# Mutating a minibinder against L-isoleucine-4-hydroxylase

Target sequence, from a Pseudomonadota L-isoleucine-4-hydroxylase: MTDIAILGDRLTKDHHYAIDIHQFRVKTQSGRESPTTSGIHQDGQDWIFMHFIHSHNTEPVISEVHATADEAPPLLHTALEYFLETLIINDKRLYHRASNVRQISPTNMAYRDLLLVTFRQLPEQQKS

Starting minibinder, 64 residues: MPIVFGEKNSAKALAEILKALKKFDIKLIRLTDDGKLQLIFAYNIDTKSVFRFDDKKKVFEVER

Predicted complex (target, then binder):
Amino acid sequence: MTDIAILGDRLTKDHHYAIDIHQFRVKTQSGRESPTTSGIHQDGQDWIFMHFIHSHNTEPVISEVHATADEAPPLLHTALEYFLETLIINDKRLYHRASNVRQISPTNMAYRDLLLVTFRQLPEQQKS
Amino acid sequence: MPIVFGEKNSAKALAEILKALKKFDIKLIRLTDDGKLQLIFAYNIDTKSVFRFDDKKKVFEVER
């Protein structure tokens, strides 16, 4: 992911950041829901990079970015469907939600893989 | 503001492209079939500026 690394390097050169990386698979199974059931929210980060990796047997999962946590028309309403398609959000200023993962065919498990990279700015007291 | 992976740019032009990417509060980037990165959507919350790639015209459109 050379372009993401380049962007991350530019961000970290201006400031000190804690960077967290999570590989994330959401499955559709009885009694389990996607993390999006909690509504429109922030994760408490400065920047979030959501990288789409792969899905199997899923209807498109809709990503929304909102100006507030209230139900209102989103600023962006899109499905991440292309390998390495990336949504970057200022998580200090904007809110987000993703729709639940739903099966196309009931005979197979459905899953969606996402790579989540988050940046949280550190206080200036931390020196390199 | 098209971003094309693999394009050779001067250091100054590259710096301007990176500044533009940092300028936006939302960025949606897609990897094209030929391996290039394309900015699909960008939004600046302060100016309310919307940049959207129109795939039919192959251009970016500015919306208000």

The site combined a helical stretch of the target, D3 to L11, with a group of strands and loops. The binder's first helix lay against the helical stretch, while its first strand made backbone hydrogen bonds to target T86, I88 and N90. Its second strand covered target L75 and L76.

All structures and binding effects here were predicted by a model, and none was measured. Each variant was compared with its parent sequence, the best design up to that point.

## The paired strand and its surroundings

With K27I/R30Q/F41N in place, predicted binding was weaker than for the parent sequence. Binder I27 kept the lysine's contacts with target I88, and binder L14 gained one with target I6. However, binder Q30 replaced the salt bridge to target E85 with a hydrogen bond and packing, and N41 set a polar amide against target L76. Either could have accounted for the loss.

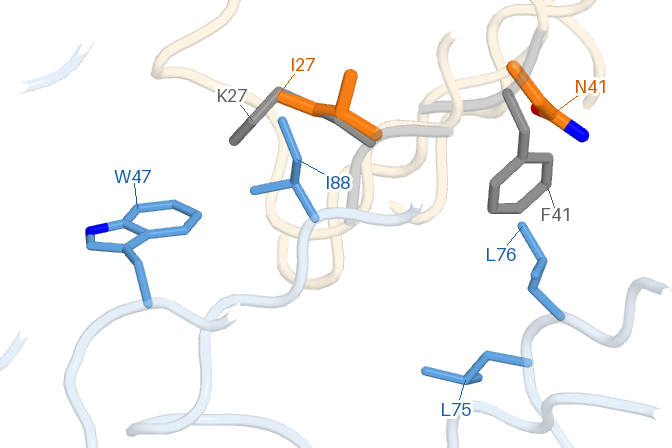
K27I and F41N near target W47, L75, L76 and I88, with old side chains gray, new ones orange and target residues blue. Throughout, dashed lines are the polar contacts of just the one model drawn; the description keeps to bonds found in a majority of the models.

If I had to sum up the prediction for F41I/D46S, it would be much worse. Binder F41 had rested on target L76, and binder D46 had formed a salt bridge with target R93. The variant could not be placed reliably, so the costs of losing the ring and the charge could not be separated.

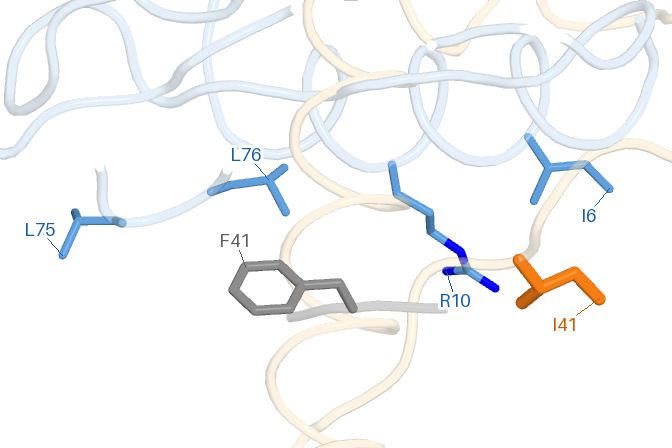
F41I overlaid on the parent's pose, near target I6, R10, L75 and L76.

F5K/L21Y/R30I was likely a major setback, and it yielded no dependable complex. It added polarity where binder F5 and L21 had touched target D3 and L7, and removed the arginine that paired with target E85. Any of these might have contributed.

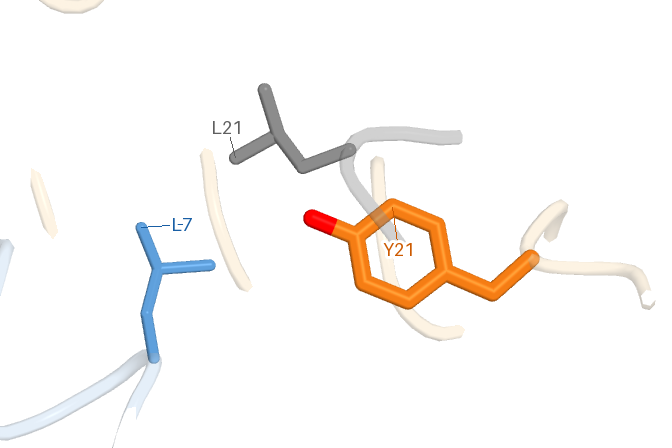
L21Y overlaid on the parent's pose, beside target L7.

With D25G/L37F/F41M, modelled binding was far weaker, and the binder's position was uncertain. Binder D25 had hydrogen-bonded to target N90 and paired with target R93, and glycine left no side chain for either. The variant also lost the ring against target L76 and enlarged binder residue 37, which had lacked a stable contact, so glycine could not be singled out.

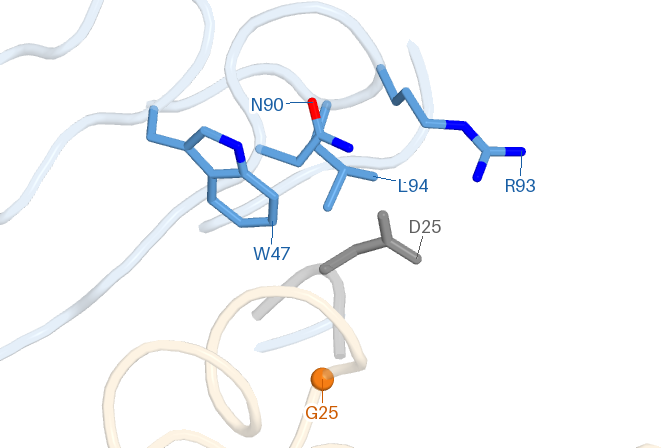
D25G overlaid on the parent's pose, among target W47, N90, R93 and L94.

In brief, the forecast for L28V/Y43E was much worse. Binder L28 had fitted against target T78, E85 and L87, and binder Y43 against target L75. No reliable structure emerged, but valine may have been too short for its spot, and glutamate a poor partner for leucine.

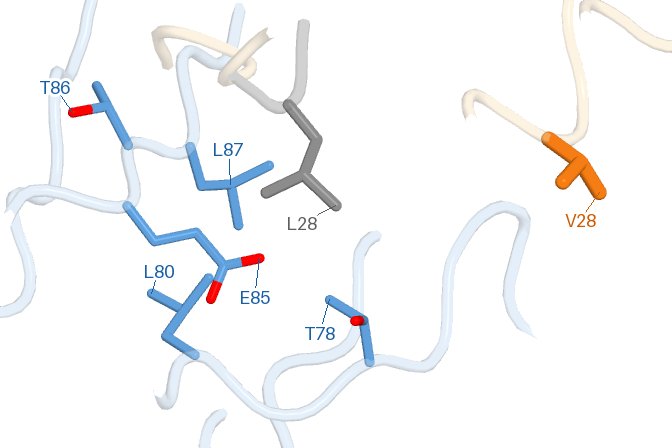
L28V overlaid on the parent's pose, near target T78, L80, E85, T86 and L87.

R30M was likely a large step back, leaving no well-defined binding mode. Binder R30 had lain against target Y82 while forming a salt bridge to target E85. Methionine offered a long, flexible side chain without the charge, so this single mutation suggested that arginine's charged, hydrogen-bonding tip mattered.

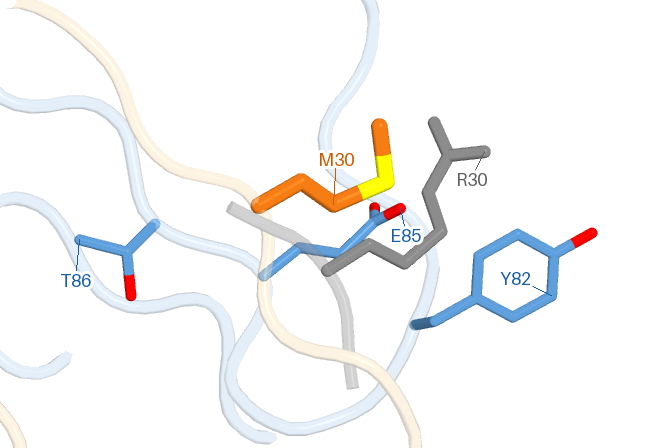
R30M beside target Y82, E85 and T86.

With L18Q/R30F/Y43M in place, binding was expected to be far weaker, and no trustworthy arrangement was found. Losing the charge opposite target E85 may have been enough, although the side chains that had met target R10 and L75 changed as well.

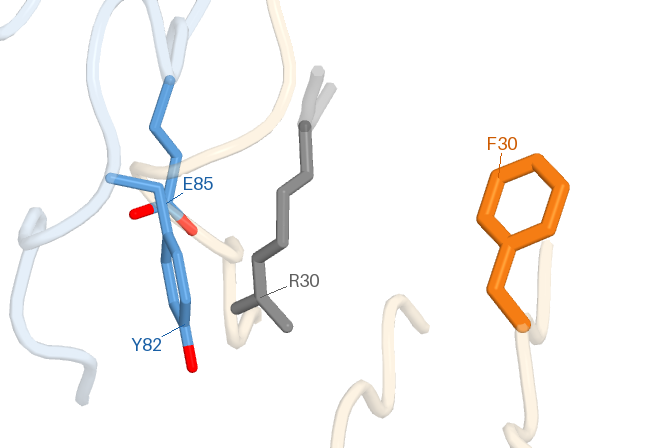
R30F overlaid on the parent's pose, beside target Y82 and E85.

## The helix face and the strand edge

In a word, the prediction for A15D/K27I was better. Binder A15 had made no lasting contact, whereas D15 formed a salt bridge with target R10. Binder I27 retained the backbone bond and packing with target I88. Elsewhere, binder L14 reached target I6, and binder L28 left target T78. The new charge pair was a plausible cause, though isoleucine's preference for strands may also have helped. This variant became the parent sequence.

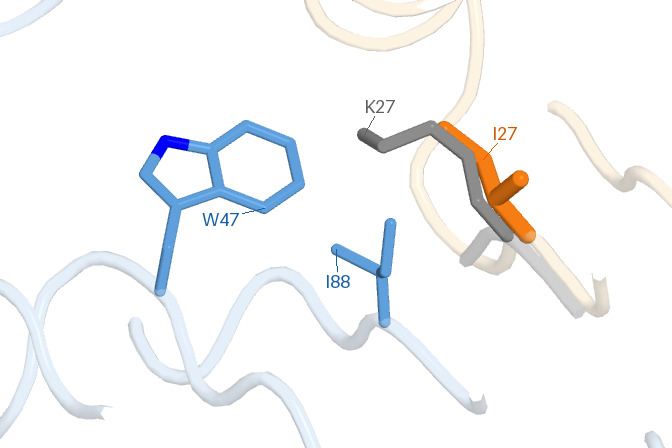
K27I beside target W47 and I88.

I27Y was likely a wash. The binder shifted, but its Y27 made the same backbone bond and packing contact with target I88. The position seemed tolerant, perhaps because a backbone bond requires no particular side chain. The parent sequence kept I27.

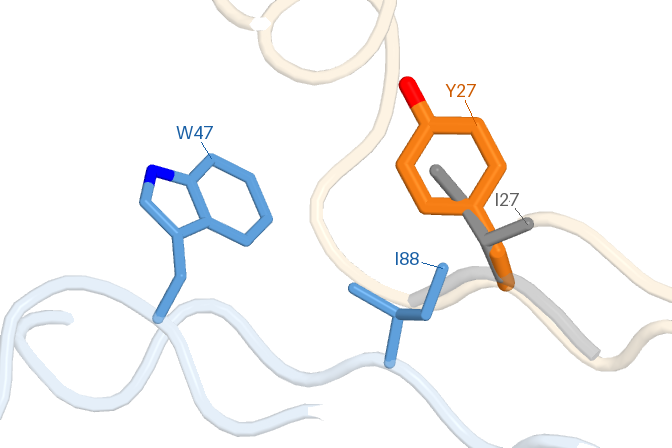
I27Y beside target W47 and I88.

With D25N/R30Y, computed binding was far weaker, and the complex could not be modelled with confidence. Binder D25 and R30 had paired with target R93 and E85 near opposite ends of the strand. Neutralizing both probably removed attractions that held the strand in register.

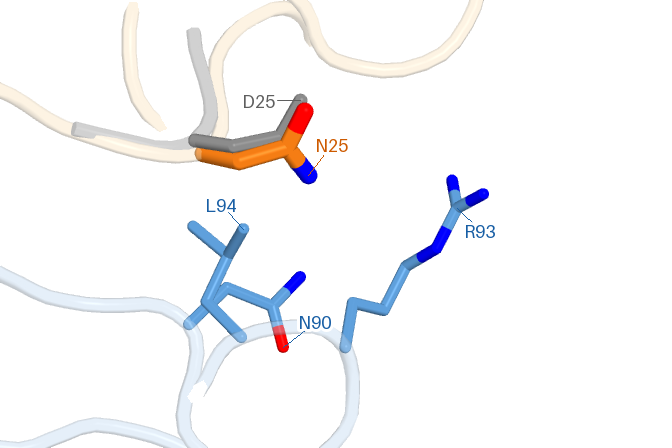
D25N near target N90, R93 and L94.

My one-word summary of the L31P prediction would be better. Binder P31 touched target L84, as leucine had, and binder I29 added packing to its backbone bond with target T86. Proline restricts the backbone and may have settled the end of the strand in a favorable shape. The mutation was carried forward.

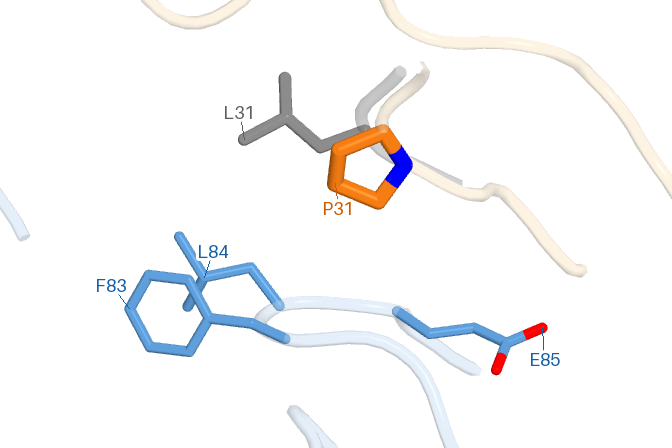
L31P near target F83, L84 and E85.

## Hydrophobic packing and the loop beside target R93

L18A was likely a setback. Binder L18 had spanned target L7, R10 and L11, while alanine reached only R10. Binder L21 gained target L7 but lost F49, and binder I29 lost its packing on target T86. Thinner hydrophobic coverage of the target helix was a reasonable explanation in this parent sequence.

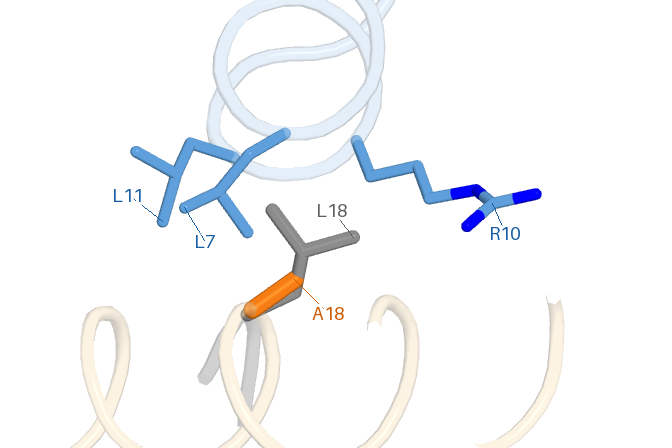
L18A facing target L7, R10 and L11.

With L28F/Y43F/D46E in place, predicted binding was weaker. Binder F28 added target T78, L80 and T86 to the leucine's contacts, binder F43 stayed on target L75, and binder E46 kept the salt bridge to target R93. These contacts did not explain the decline, a reminder that touching more of the target need not mean fitting it better.

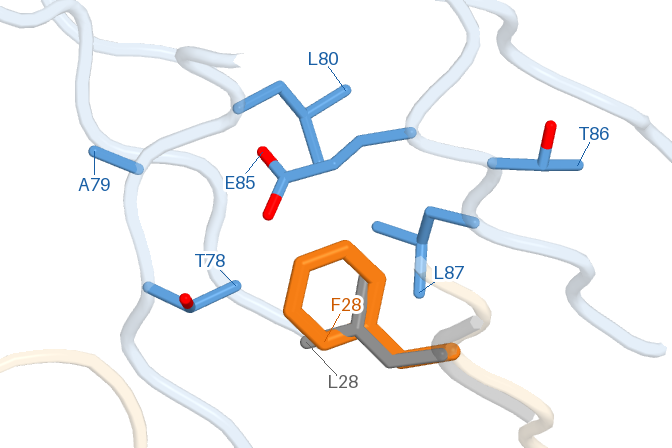
L28F among target T78, A79, L80, E85, T86 and L87.

Put in a word, the modelled result of S10R/L18A/I45P was better. The binder's new R10 found no steady partner, and its A18 only grazed target R10 and L11. Binder P45 just brushed target R93, where isoleucine had packed against R93 and L94.

Elsewhere, binder L21 moved from target F49 to I88, and binder D25 and Y43 both gained target L94. Binder I29 lost its packing on target T86, and binder D46 lost its salt bridge. Since L18A alone had hurt, S10R, I45P or the combination presumably made the difference, perhaps through a reshaped loop. All three mutations entered the parent sequence.

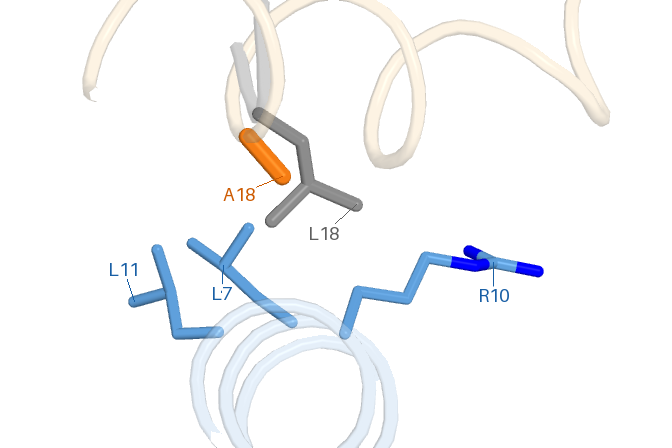
L18A, from S10R/L18A/I45P, facing target L7, R10 and L11.

F5K/K12E/I26V was likely a serious setback. Binder positions 5 and 12 had no stable target contact before or after. Binder I26, however, had nestled among target V65, L75 and L94, and valine held only V65. The neighboring I27 also lost its packing on target I88. These losses may have outweighed a new salt bridge from binder R10 to target D3 and a contact between binder I17 and target L7.

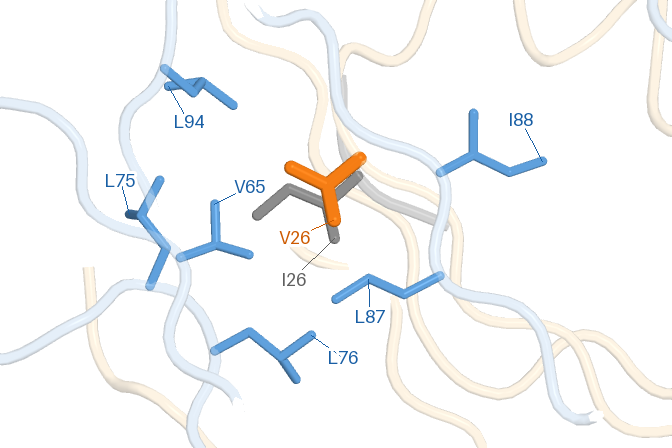
I26V among target V65, L75, L76, L87, I88 and L94.

With L14D/R30Y/F41M, expected binding was far weaker, and the binder moved on the target. Its D14 gave up the leucine's contacts with target I6 and L7, as might be expected of a charge facing nonpolar residues. Binder Y30 kept target Y82 but lost E85, and binder M41 let go of target L76. Binder L21 and L28 also parted from target I88 and E85, respectively. No single mutation could be assigned the blame.

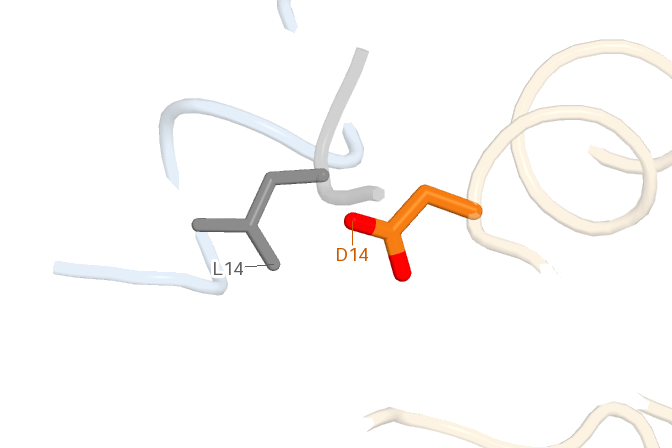
L14D with the parent binder overlaid on the new pose and no target residue near enough to draw.

If I had to sum up the D46E prediction in a word, it would be neutral. Binder D46 no longer held a steady target contact in this parent sequence, and the longer glutamate found none either. Aspartate was retained.

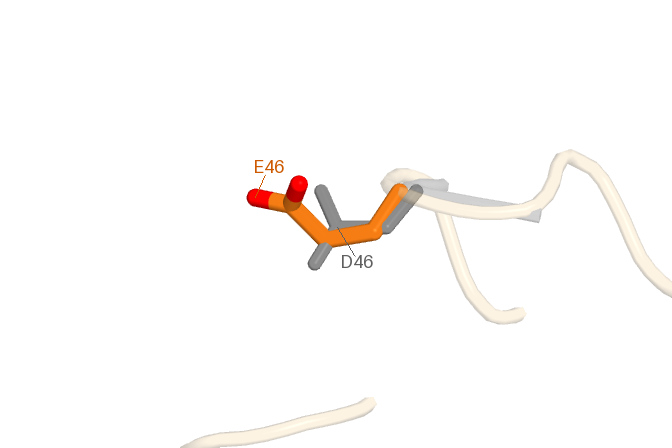
D46E, with no target residue near enough to draw.

L21F/R52M was likely a large loss. Binder L21 had packed against target L11, W47 and I88, but phenylalanine kept none of them, possibly because its rigid ring did not fit. Binder M52 lost the arginine's faint contact with target L75. Binder Y43 also left target L94, although binder D46 regained its salt bridge to target R93.

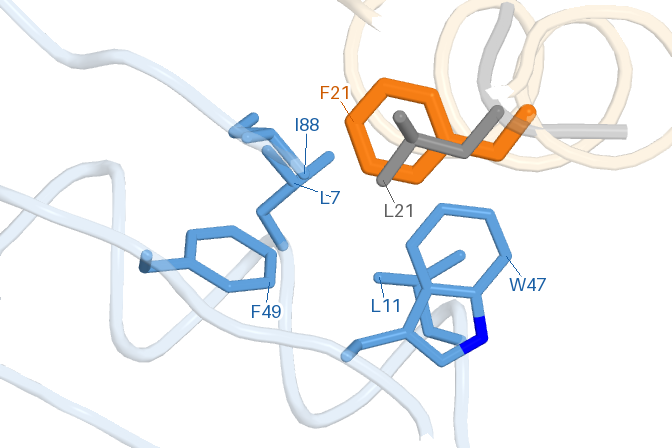
L21F near target L7, L11, W47, F49 and I88.

## The interface as a whole

The best design carried S10R/A15D/L18A/K27I/L31P/I45P. It was predicted to bind far better than the starting design, with a confidently modelled interface.

Final sequence: MPIVFGEKNRAKALDEIAKALKKFDIILIRPTDDGKLQLIFAYNPDTKSVFRFDDKKKVFEVER

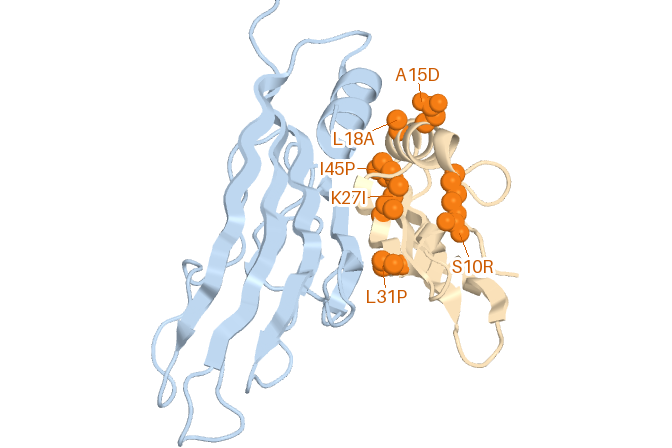
The final complex, with the target pale blue, the binder pale orange and side chains that differ from the start as orange spheres.

The predictions favored a binder strand whose residues 25, 27 and 29 bonded to the backbone of target N90, I88 and T86. Complementary charges flanked this pairing, with binder D25 facing target R93 and binder R30 facing target E85. Proline suited binder position 31, and position 27 accepted isoleucine or tyrosine.

They also favored closely fitted nonpolar side chains: binder I26 against target V65, L75 and L94, binder L28 against target L87, and the rings of binder F41 and Y43 over target L76 and L75. On the binder's helix, L14 and L21 supplied the packing, while D15 offered an acid to target R10.

The clearest change to avoid was replacing binder R30, since every variant that did so fared worse in the model. Neutralizing binder D25, shortening I26, resizing L28, charging L14, putting a ring at 21 or removing the ring at 41 also looked unfavorable, although each was seen only alongside other mutations.